The binder covers a patch of the target made of a short loop and the helices that follow it, where nonpolar side chains lie among charged ones. The target is a co-chaperone DjlA N-terminal domain-containing protein from Erysipelotrichaceae, and the binder is a helical minibinder of 74 residues. All structures and binding effects here are predicted; none is measured.

Target sequence: MDDQEKRAYAEAILYAANRETGVSSSEFDYFEDFCRKQQMSGEEMREISAEITEGSRTLSEILCSIQNPESQRRLLYDLACMCDTDAGISETELQFLNEVSQMLKIDERTSKEIIRIAQALTMLERQRDRLISGEE

Starting binder: SELERGMAEAKALKKLTDKVKGHLSKEEVKEIRQGLIEIMLVYKAEASPEDIAEIEKALAEIAANLQKVLAAIN

Backbone model:
């Protein structure tokens, strides 16, 4: 993933997480973890946060910079994982994921499978974490 | 270090905000979340001593606010 694509990917993550009530703790952790793994500077992360908060880039502009098919499918998966809370993926979030999938030109069957797999894996991860922590 | 301590406190307060969000307005939750994110990003950018001093004051104010919310719940 080149530098322009890495930045656009991080922008997409934070764009998706930036709701009416702001970015939750877990969503920011996801953004931070991605940026750390991509060795992005704290200054670059701050720039991206400002761009998303100010609304200076549209979703279309962000996704246009992600042209690698593997990156496109991985992004949809990552966004689905972020949307999938204990209450599941809301109808509004599903509409957003479908919009992202269409902009990324991912076929409908592949998109549905990616979202289904994200839901299954996050459910299993939560179950694993509850068992390890002893939480009910 | 002082940067790691501030970052850890900001992360803890962000989690606390999520736990008590039902006792806050949507606008309060957004404001606190955005403030904590900016604080965390200033720490990560290793900004000037003046910037760090400013956000440490903001962090203390957010912490005090959330402690008042916790006390009012019980």
């Amino acid at each position: 993933m080149d530098d322009q694509e890495k930045r656009a990917y991080a922008e997409a993550i934070l764009y998706a997480a930036n709701r009416e009530t702001g970015v939750s703790s877990s969503e920011f952790d996801y953004f931070e973890d991605f940026c750390r793994k991509q060795q992005m500077s704290g200054e670059e992360m701050r720039e991206i946060s400002a761009e998303i908060t100010e609304g200076s880039r549209t979703l279309s502009e962000i996704l246009c910079s992600i042209q690698n098919p593997e990156s496109q499918r991985r992004l949809l998966y990552d966004l689905a994982c972020m949307c999938d809370t204990d209450a599941g993926i809301s109808e509004t979030e599903l509409q957003f994921l479908n919009e992202v999938s269409q902009m990324l030109k991912i076929d409908e069957r592949t998109s549905k499978e990616i979202i289904r797999i994200a839901q299954a894996l996050t459910m299993l991860e939560r179950q694993r974490d509850r068992l390890i922590s002893g939480e009910e | 270090s002082e940067l790691e301590r501030g970052m850890a406190e900001a992360k803890a307060l962000k989690k606390l905000t999520d736990k008590v969000k039902g006792h806050l307005s949507k606008e309060e939750v957004k404001e606190i979340r955005q403030g904590l994110i900016e604080i965390m990003l200033v720490y990560k950018a290793e900004a000037s001593p003046e910037d760090i001093a400013e956000i440490e004051k903001a962090l203390a104010e957010i912490a005090a606010n959330l402690q008042k919310v916790l006390a009012a719940i019980n």

The target's loop runs from Glu20 to Ser24, and its helices present Ser25, Phe28, Glu32, Met45 and Arg46. Each mutant is made from the running best, initially the starting binder, and compared with it.

## Mutant 1: L41Q/A45Y

In the binder's second helix, Leu41 packs against the target's Phe28, Met45 and Arg46, while Ala45 grazes Gly42 and Glu43. The predicted call is that L41Q/A45Y greatly reduces binding. No reliable pose emerges. Glutamine may be too polar for this greasy spot, or tyrosine too bulky for its own; the pair cannot tell us which.

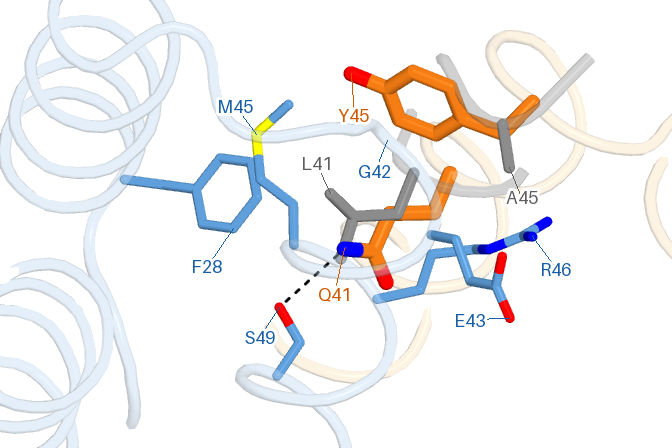
L41Q/A45Y near the target's Phe28, Gly42, Met45 and Arg46, with old side chains gray, new ones orange and target residues blue. Each close-up shows one of several predicted models, with close polar atoms joined by dashes; the description keeps to bonds found in a majority of the models.

## Mutant 2: D18G/I37K

Asp18, in the binder's first helix, hydrogen-bonds to the backbone of the target's Ser25. Ile37, in the second, rests on the target's Val23 and Phe28. D18G/I37K is expected to leave the binder holding far less tightly. Its placement becomes uncertain. Lysine may put a charge against nonpolar surface, and glycine may loosen the helix.

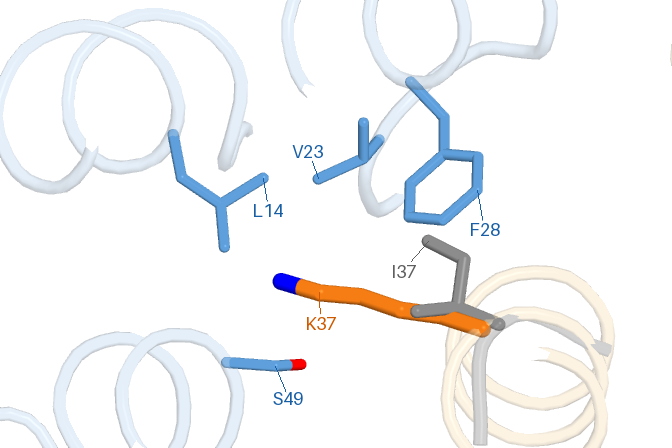
I37K, overlaid on the earlier pose, near the target's Val23 and Phe28.

## Mutant 3: K14E

The binder's Lys14, in the first helix, hydrogen-bonds to the target's Val23 backbone and lies against Ser25 and Phe28. With K14E, predicted binding suffers. Glutamate touches Ser24 and takes over the Ser25 backbone bond from the binder's Asp18, but leaves Phe28. The binder's Lys11 gains a salt bridge to the target's Asp29. A negative charge probably suits this acidic face poorly.

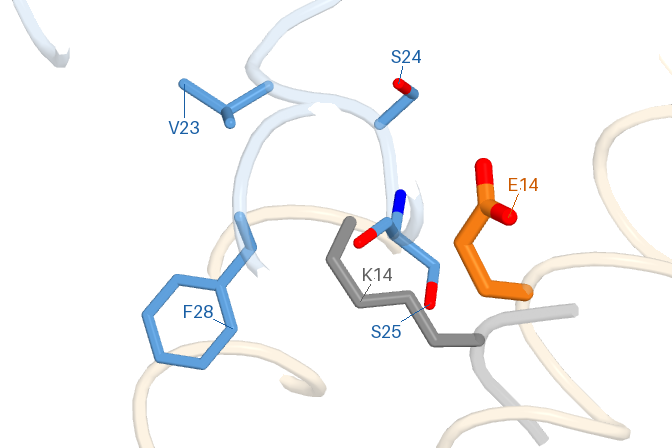
K14E beside the target's Val23, Ser24, Ser25 and Phe28.

## Mutant 4: R33A/E38N

In the binder's second helix, Arg33 hydrogen-bonds to the backbone and side chain of the target's Thr21 and lies along Gly22, Val23 and Ser24. Its neighbor on that helix, Glu38, forms a salt bridge with the target's Arg46. The computed effect of R33A/E38N is severely detrimental. No dependable pose remains. Alanine cannot make arginine's bonds and asparagine has no charge, so either loss could be responsible.

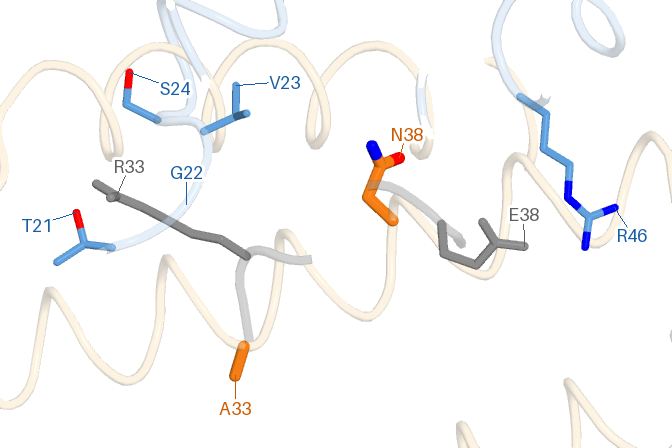
R33A/E38N, overlaid on the earlier pose, near the target's Thr21 to Ser24 and Arg46.

## Mutant 5: K30R/E38T

The binder's Lys30 leans on the target's Thr21 from the second helix, and Glu38 pairs with the target's Arg46. The prediction for K30R/E38T is much reduced binding. Arg30 keeps Thr21 and adds hydrogen bonds to the target backbone at Asn18, Arg19 and Glu20, while Thr38 makes no lasting contact. The lost salt bridge may outweigh those bonds, though neither edit is tested alone.

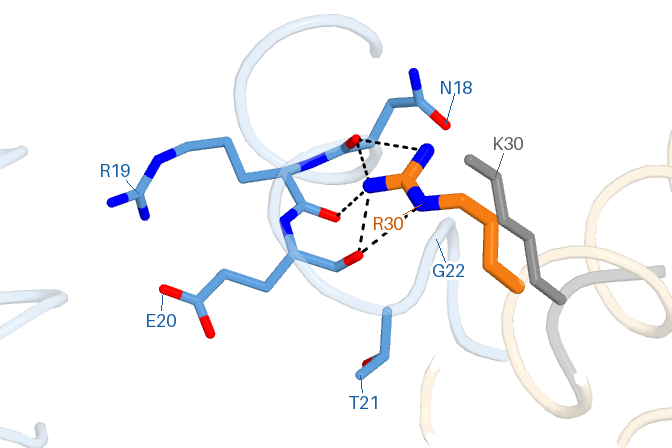
K30R beside the target's Asn18, Arg19, Glu20 and Thr21.

## Mutant 6: K26I

Lys26, early in the binder's second helix, touches the target's Thr21. K26I probably leaves the binder much more weakly attached, according to the prediction. The complex has no clear arrangement. A long, positive side chain may suit the nearby target Glu20 better than a branched, nonpolar one.

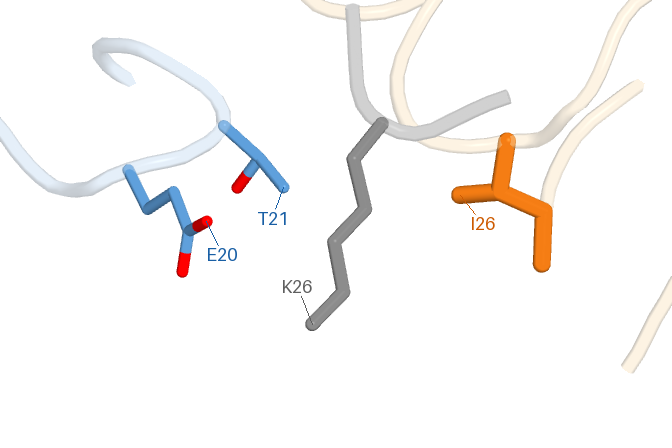
K26I, overlaid on the earlier pose, near the target's Glu20 and Thr21.

## Mutant 7: R33P

This edit replaces only the binder's Arg33, with its bonds to Thr21 and its packing along the target loop. With R33P, modelled binding suffers badly. The binder finds no convincing position. Proline cannot supply those bonds and probably disrupts the helix too.

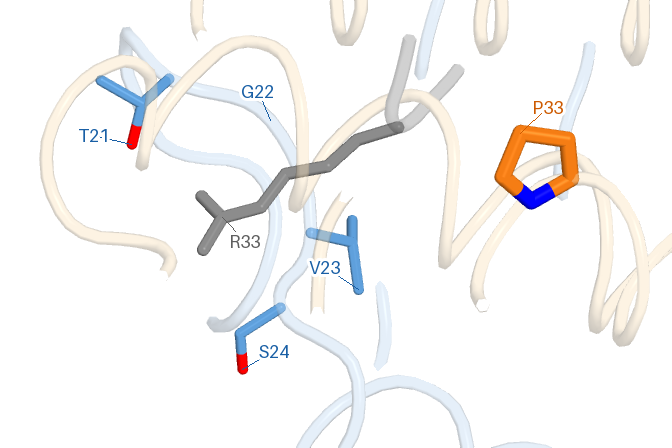
R33P, overlaid on the earlier pose, near the target's Thr21 to Ser24.

## Mutant 8: K15N

Lys15, in the binder's first helix, just brushes the target's Ser25. The predicted effect of K15N is strongly unfavorable. The pose becomes unreliable, which so faint a contact does not explain. Asparagine's low helix propensity might contribute.

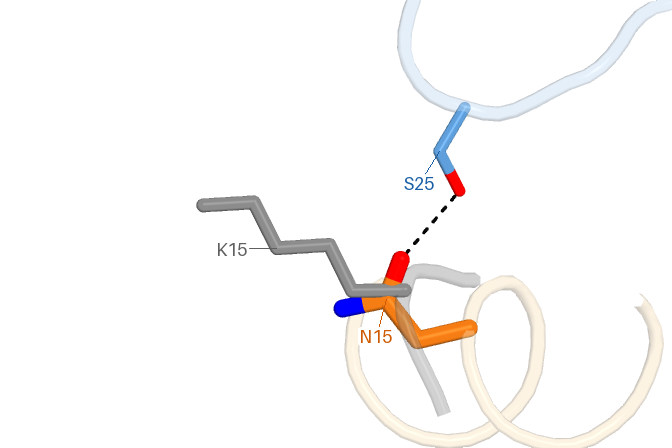
K15N near the target's Ser25.

## Mutant 9: V42I

Val42, in the binder's second helix, only skims the target's Arg46. The computed call is that V42I sharply reduces binding. No trustworthy pose results, and the contacts do not show why one extra carbon should matter so much.

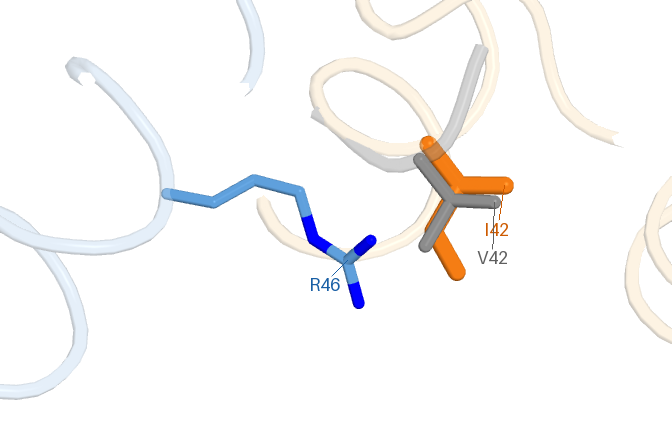
V42I near the target's Arg46.

## Mutant 10: K21E

Lys21 sits in the loop between the binder's first two helices and has no stable contact with the target. K21E is predicted to leave the binder holding more tightly, and it joins the running best. Glu21 only grazes the target's Thr21, and the binder's Arg33 loses its packing on Val23, so contacts do not explain the gain. Glutamate may instead steady the binder's own lysine-rich surroundings.

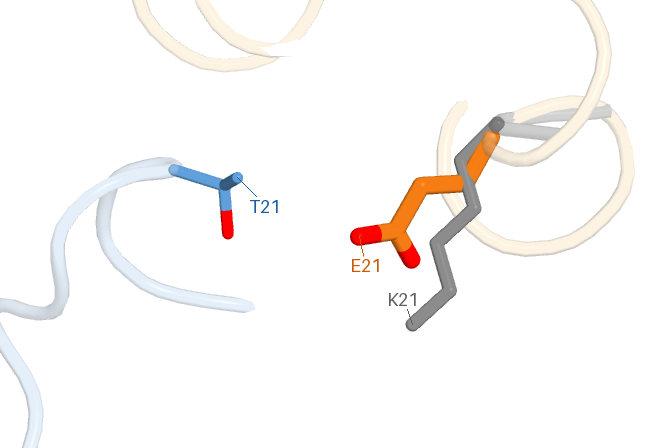
K21E near the target's Thr21.

## Mutant 11: K14M

The binder's Lys14 began with a bond to the target's Val23 backbone and packing on Ser25 and Phe28. With K14M, predicted binding improves, and the edit is carried forward. Methionine touches only Ser25. The Lys11 bridge to the target's Asp29 appears, but it also did with K14E, so it cannot be the whole reason. This position may prefer an uncharged, flexible side chain to either charge.

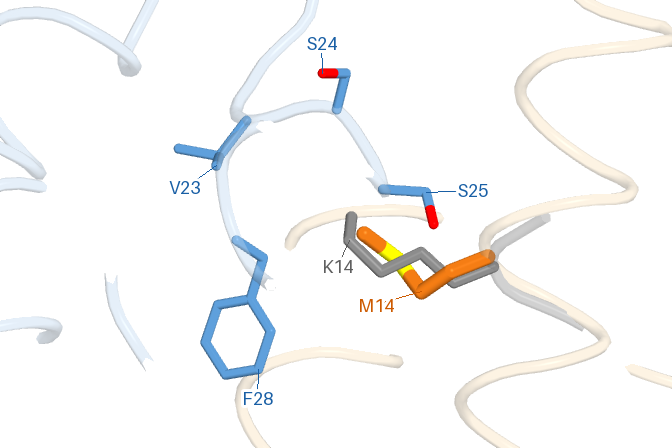
K14M beside the target's Val23, Ser24, Ser25 and Phe28.

## Mutant 12: E28K

Glu28, in the binder's second helix, has no regular partner on the target. The modelled effect of E28K is about neutral, and the running best stands. Lysine also stays clear of the target, which probably explains the tolerance. Elsewhere, the binder's Glu21 and Lys30 gain packing on the target loop, while Asp18 loses its bond to Ser25.

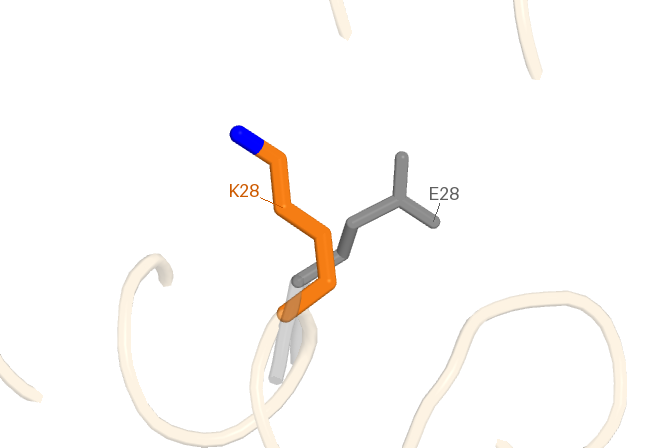
E28K, with no target residue close enough to draw.

## Mutant 13: R33M

In the running best, the binder's Arg33 bonds to the target's Thr21 and lies against Gly22 and Ser24. The predicted call is that R33M greatly reduces binding. No well-defined pose is found. Methionine is long and comfortable in helices, so the missing charged, hydrogen-bonding tip is the likely cause.

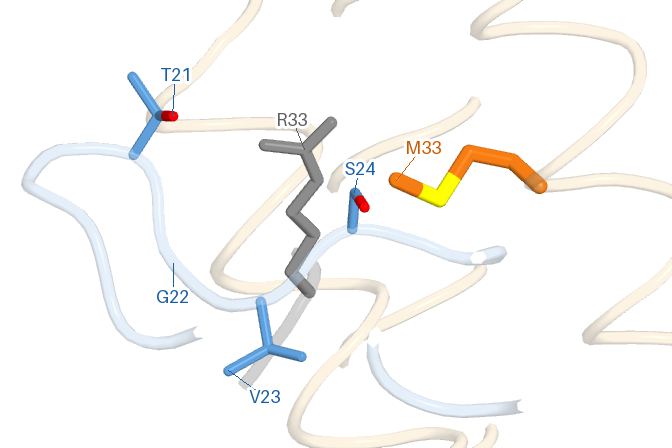
R33M, overlaid on the earlier pose, near the target's Thr21 to Ser24.

## Mutant 14: E21Y

Glu21, in the binder's loop, makes glancing contact with the target's Thr21. E21Y is expected to leave the binder holding less tightly. Tyrosine packs on Thr21 and the binder's Lys30 gains loop contacts, while Asp18 loses its Ser25 bond. The same Lys30 and Asp18 changes accompanied the neutral E28K, so losing glutamate's charge is a likelier cause.

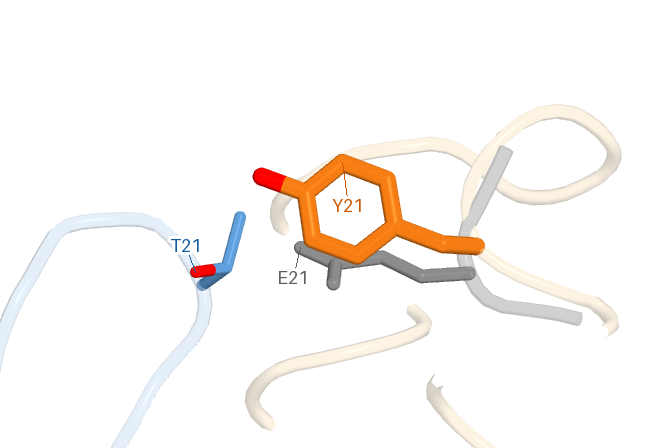
E21Y beside the target's Thr21.

## Mutant 15: D18E/K44M

The binder's Asp18 touches the target's Ser25 and bonds to its backbone. Lys44, in the second helix, packs on the target's Glu32 and Met45 and forms a salt bridge with Glu32. With D18E/K44M, computed binding is essentially unaffected, and neither edit is kept. Glu18 scarcely meets Ser25, while Met44 packs on Phe28, Glu32 and Met45. Added nonpolar contact may offset the lost polar bonds.

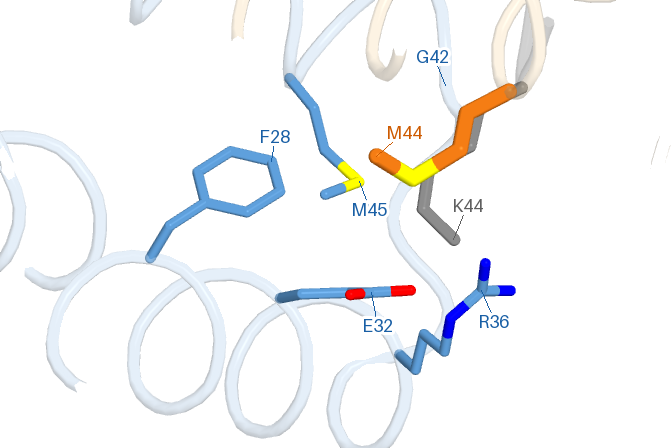
K44M among the target's Phe28, Glu32, Gly42 and Met45.

## Mutant 16: M40Y/A45V

In the binder's second helix, Met40 rests on the target's Phe28, and Ala45 grazes Gly42 and Glu43. The predicted effect of M40Y/A45V is favorable, and both edits enter the running best. Tyr40 packs on Phe28 and Glu32 and hydrogen-bonds to Glu32, while Val45 settles against Gly42 and Glu43. The binder's Lys11 and Met14 now reach Phe28, and Lys44 trades its packing on Glu32 for Gly42. Both edits plausibly fill spare room, but their shares cannot be separated.

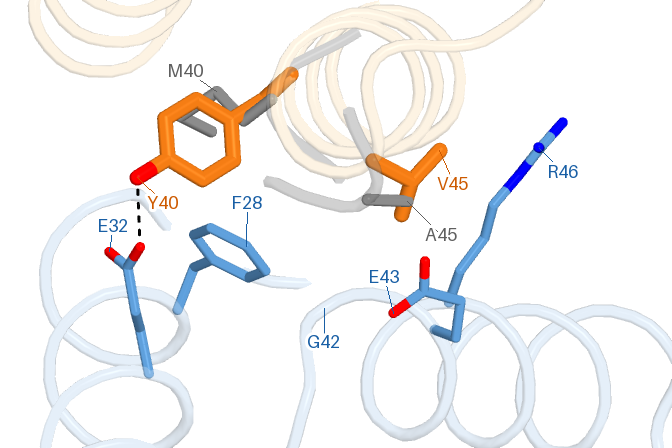
M40Y/A45V beside the target's Phe28, Glu32, Gly42 and Glu43.

## Mutant 17: K26H/R33I

The binder's Lys26 now packs on the target's Glu20 and Thr21 and forms a salt bridge with Glu20. Arg33 bonds to Thr21 and lies along the loop. The prediction for K26H/R33I is drastically reduced binding. The pose is again uncertain. Both edits probably weaken the polar hold on the loop, consistent with earlier single edits at each position.

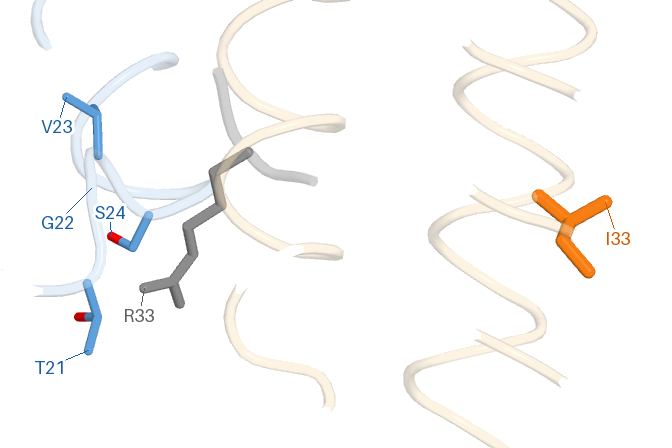
R33I, overlaid on the earlier pose, near the target's Thr21 to Ser24.

## The resulting design

The overall best carries K14M/K21E/M40Y/A45V. It is predicted to bind far better than the starting binder, with a confidently modelled interface.

Final binder: SELERGMAEAKALMKLTDKVEGHLSKEEVKEIRQGLIEIYLVYKVEASPEDIAEIEKALAEIAANLQKVLAAIN

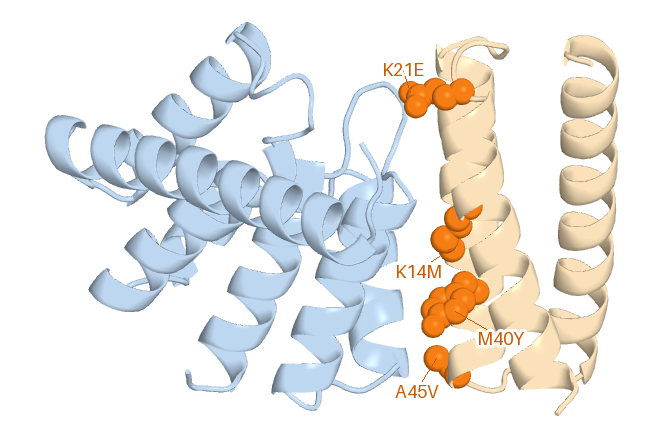
The final complex, with the target pale blue, the binder pale orange and the changed side chains as orange spheres.

## What this target wants

At the target's loop, the predictions favor arginine at binder position 33, bonded to Thr21, and lysine at 26, paired with Glu20. Every mutant altering either is predicted to bind far worse.

Around the target's Phe28, they favor a largely nonpolar cluster of binder residues: Met14, Ile37, Leu41 and Tyr40, whose hydroxyl reaches Glu32. The binder's Val45 extends the packing to Gly42 and Glu43. At the rim, the binder's Lys11 and Lys44 meet the target's acids, and Glu38 meets Arg46. Support for positions 37, 38, 40, 41 and 45 comes only from paired edits, and the Lys44 bridge appears replaceable.

In the binder's own loop, the predictions favor glutamate at 21 over lysine or tyrosine. They argue against a negative charge at 14 and, more tentatively, polar side chains at 37 or 41. They also favor leaving Lys15 and Val42 alone, since even these marginal contacts prove sensitive in the models.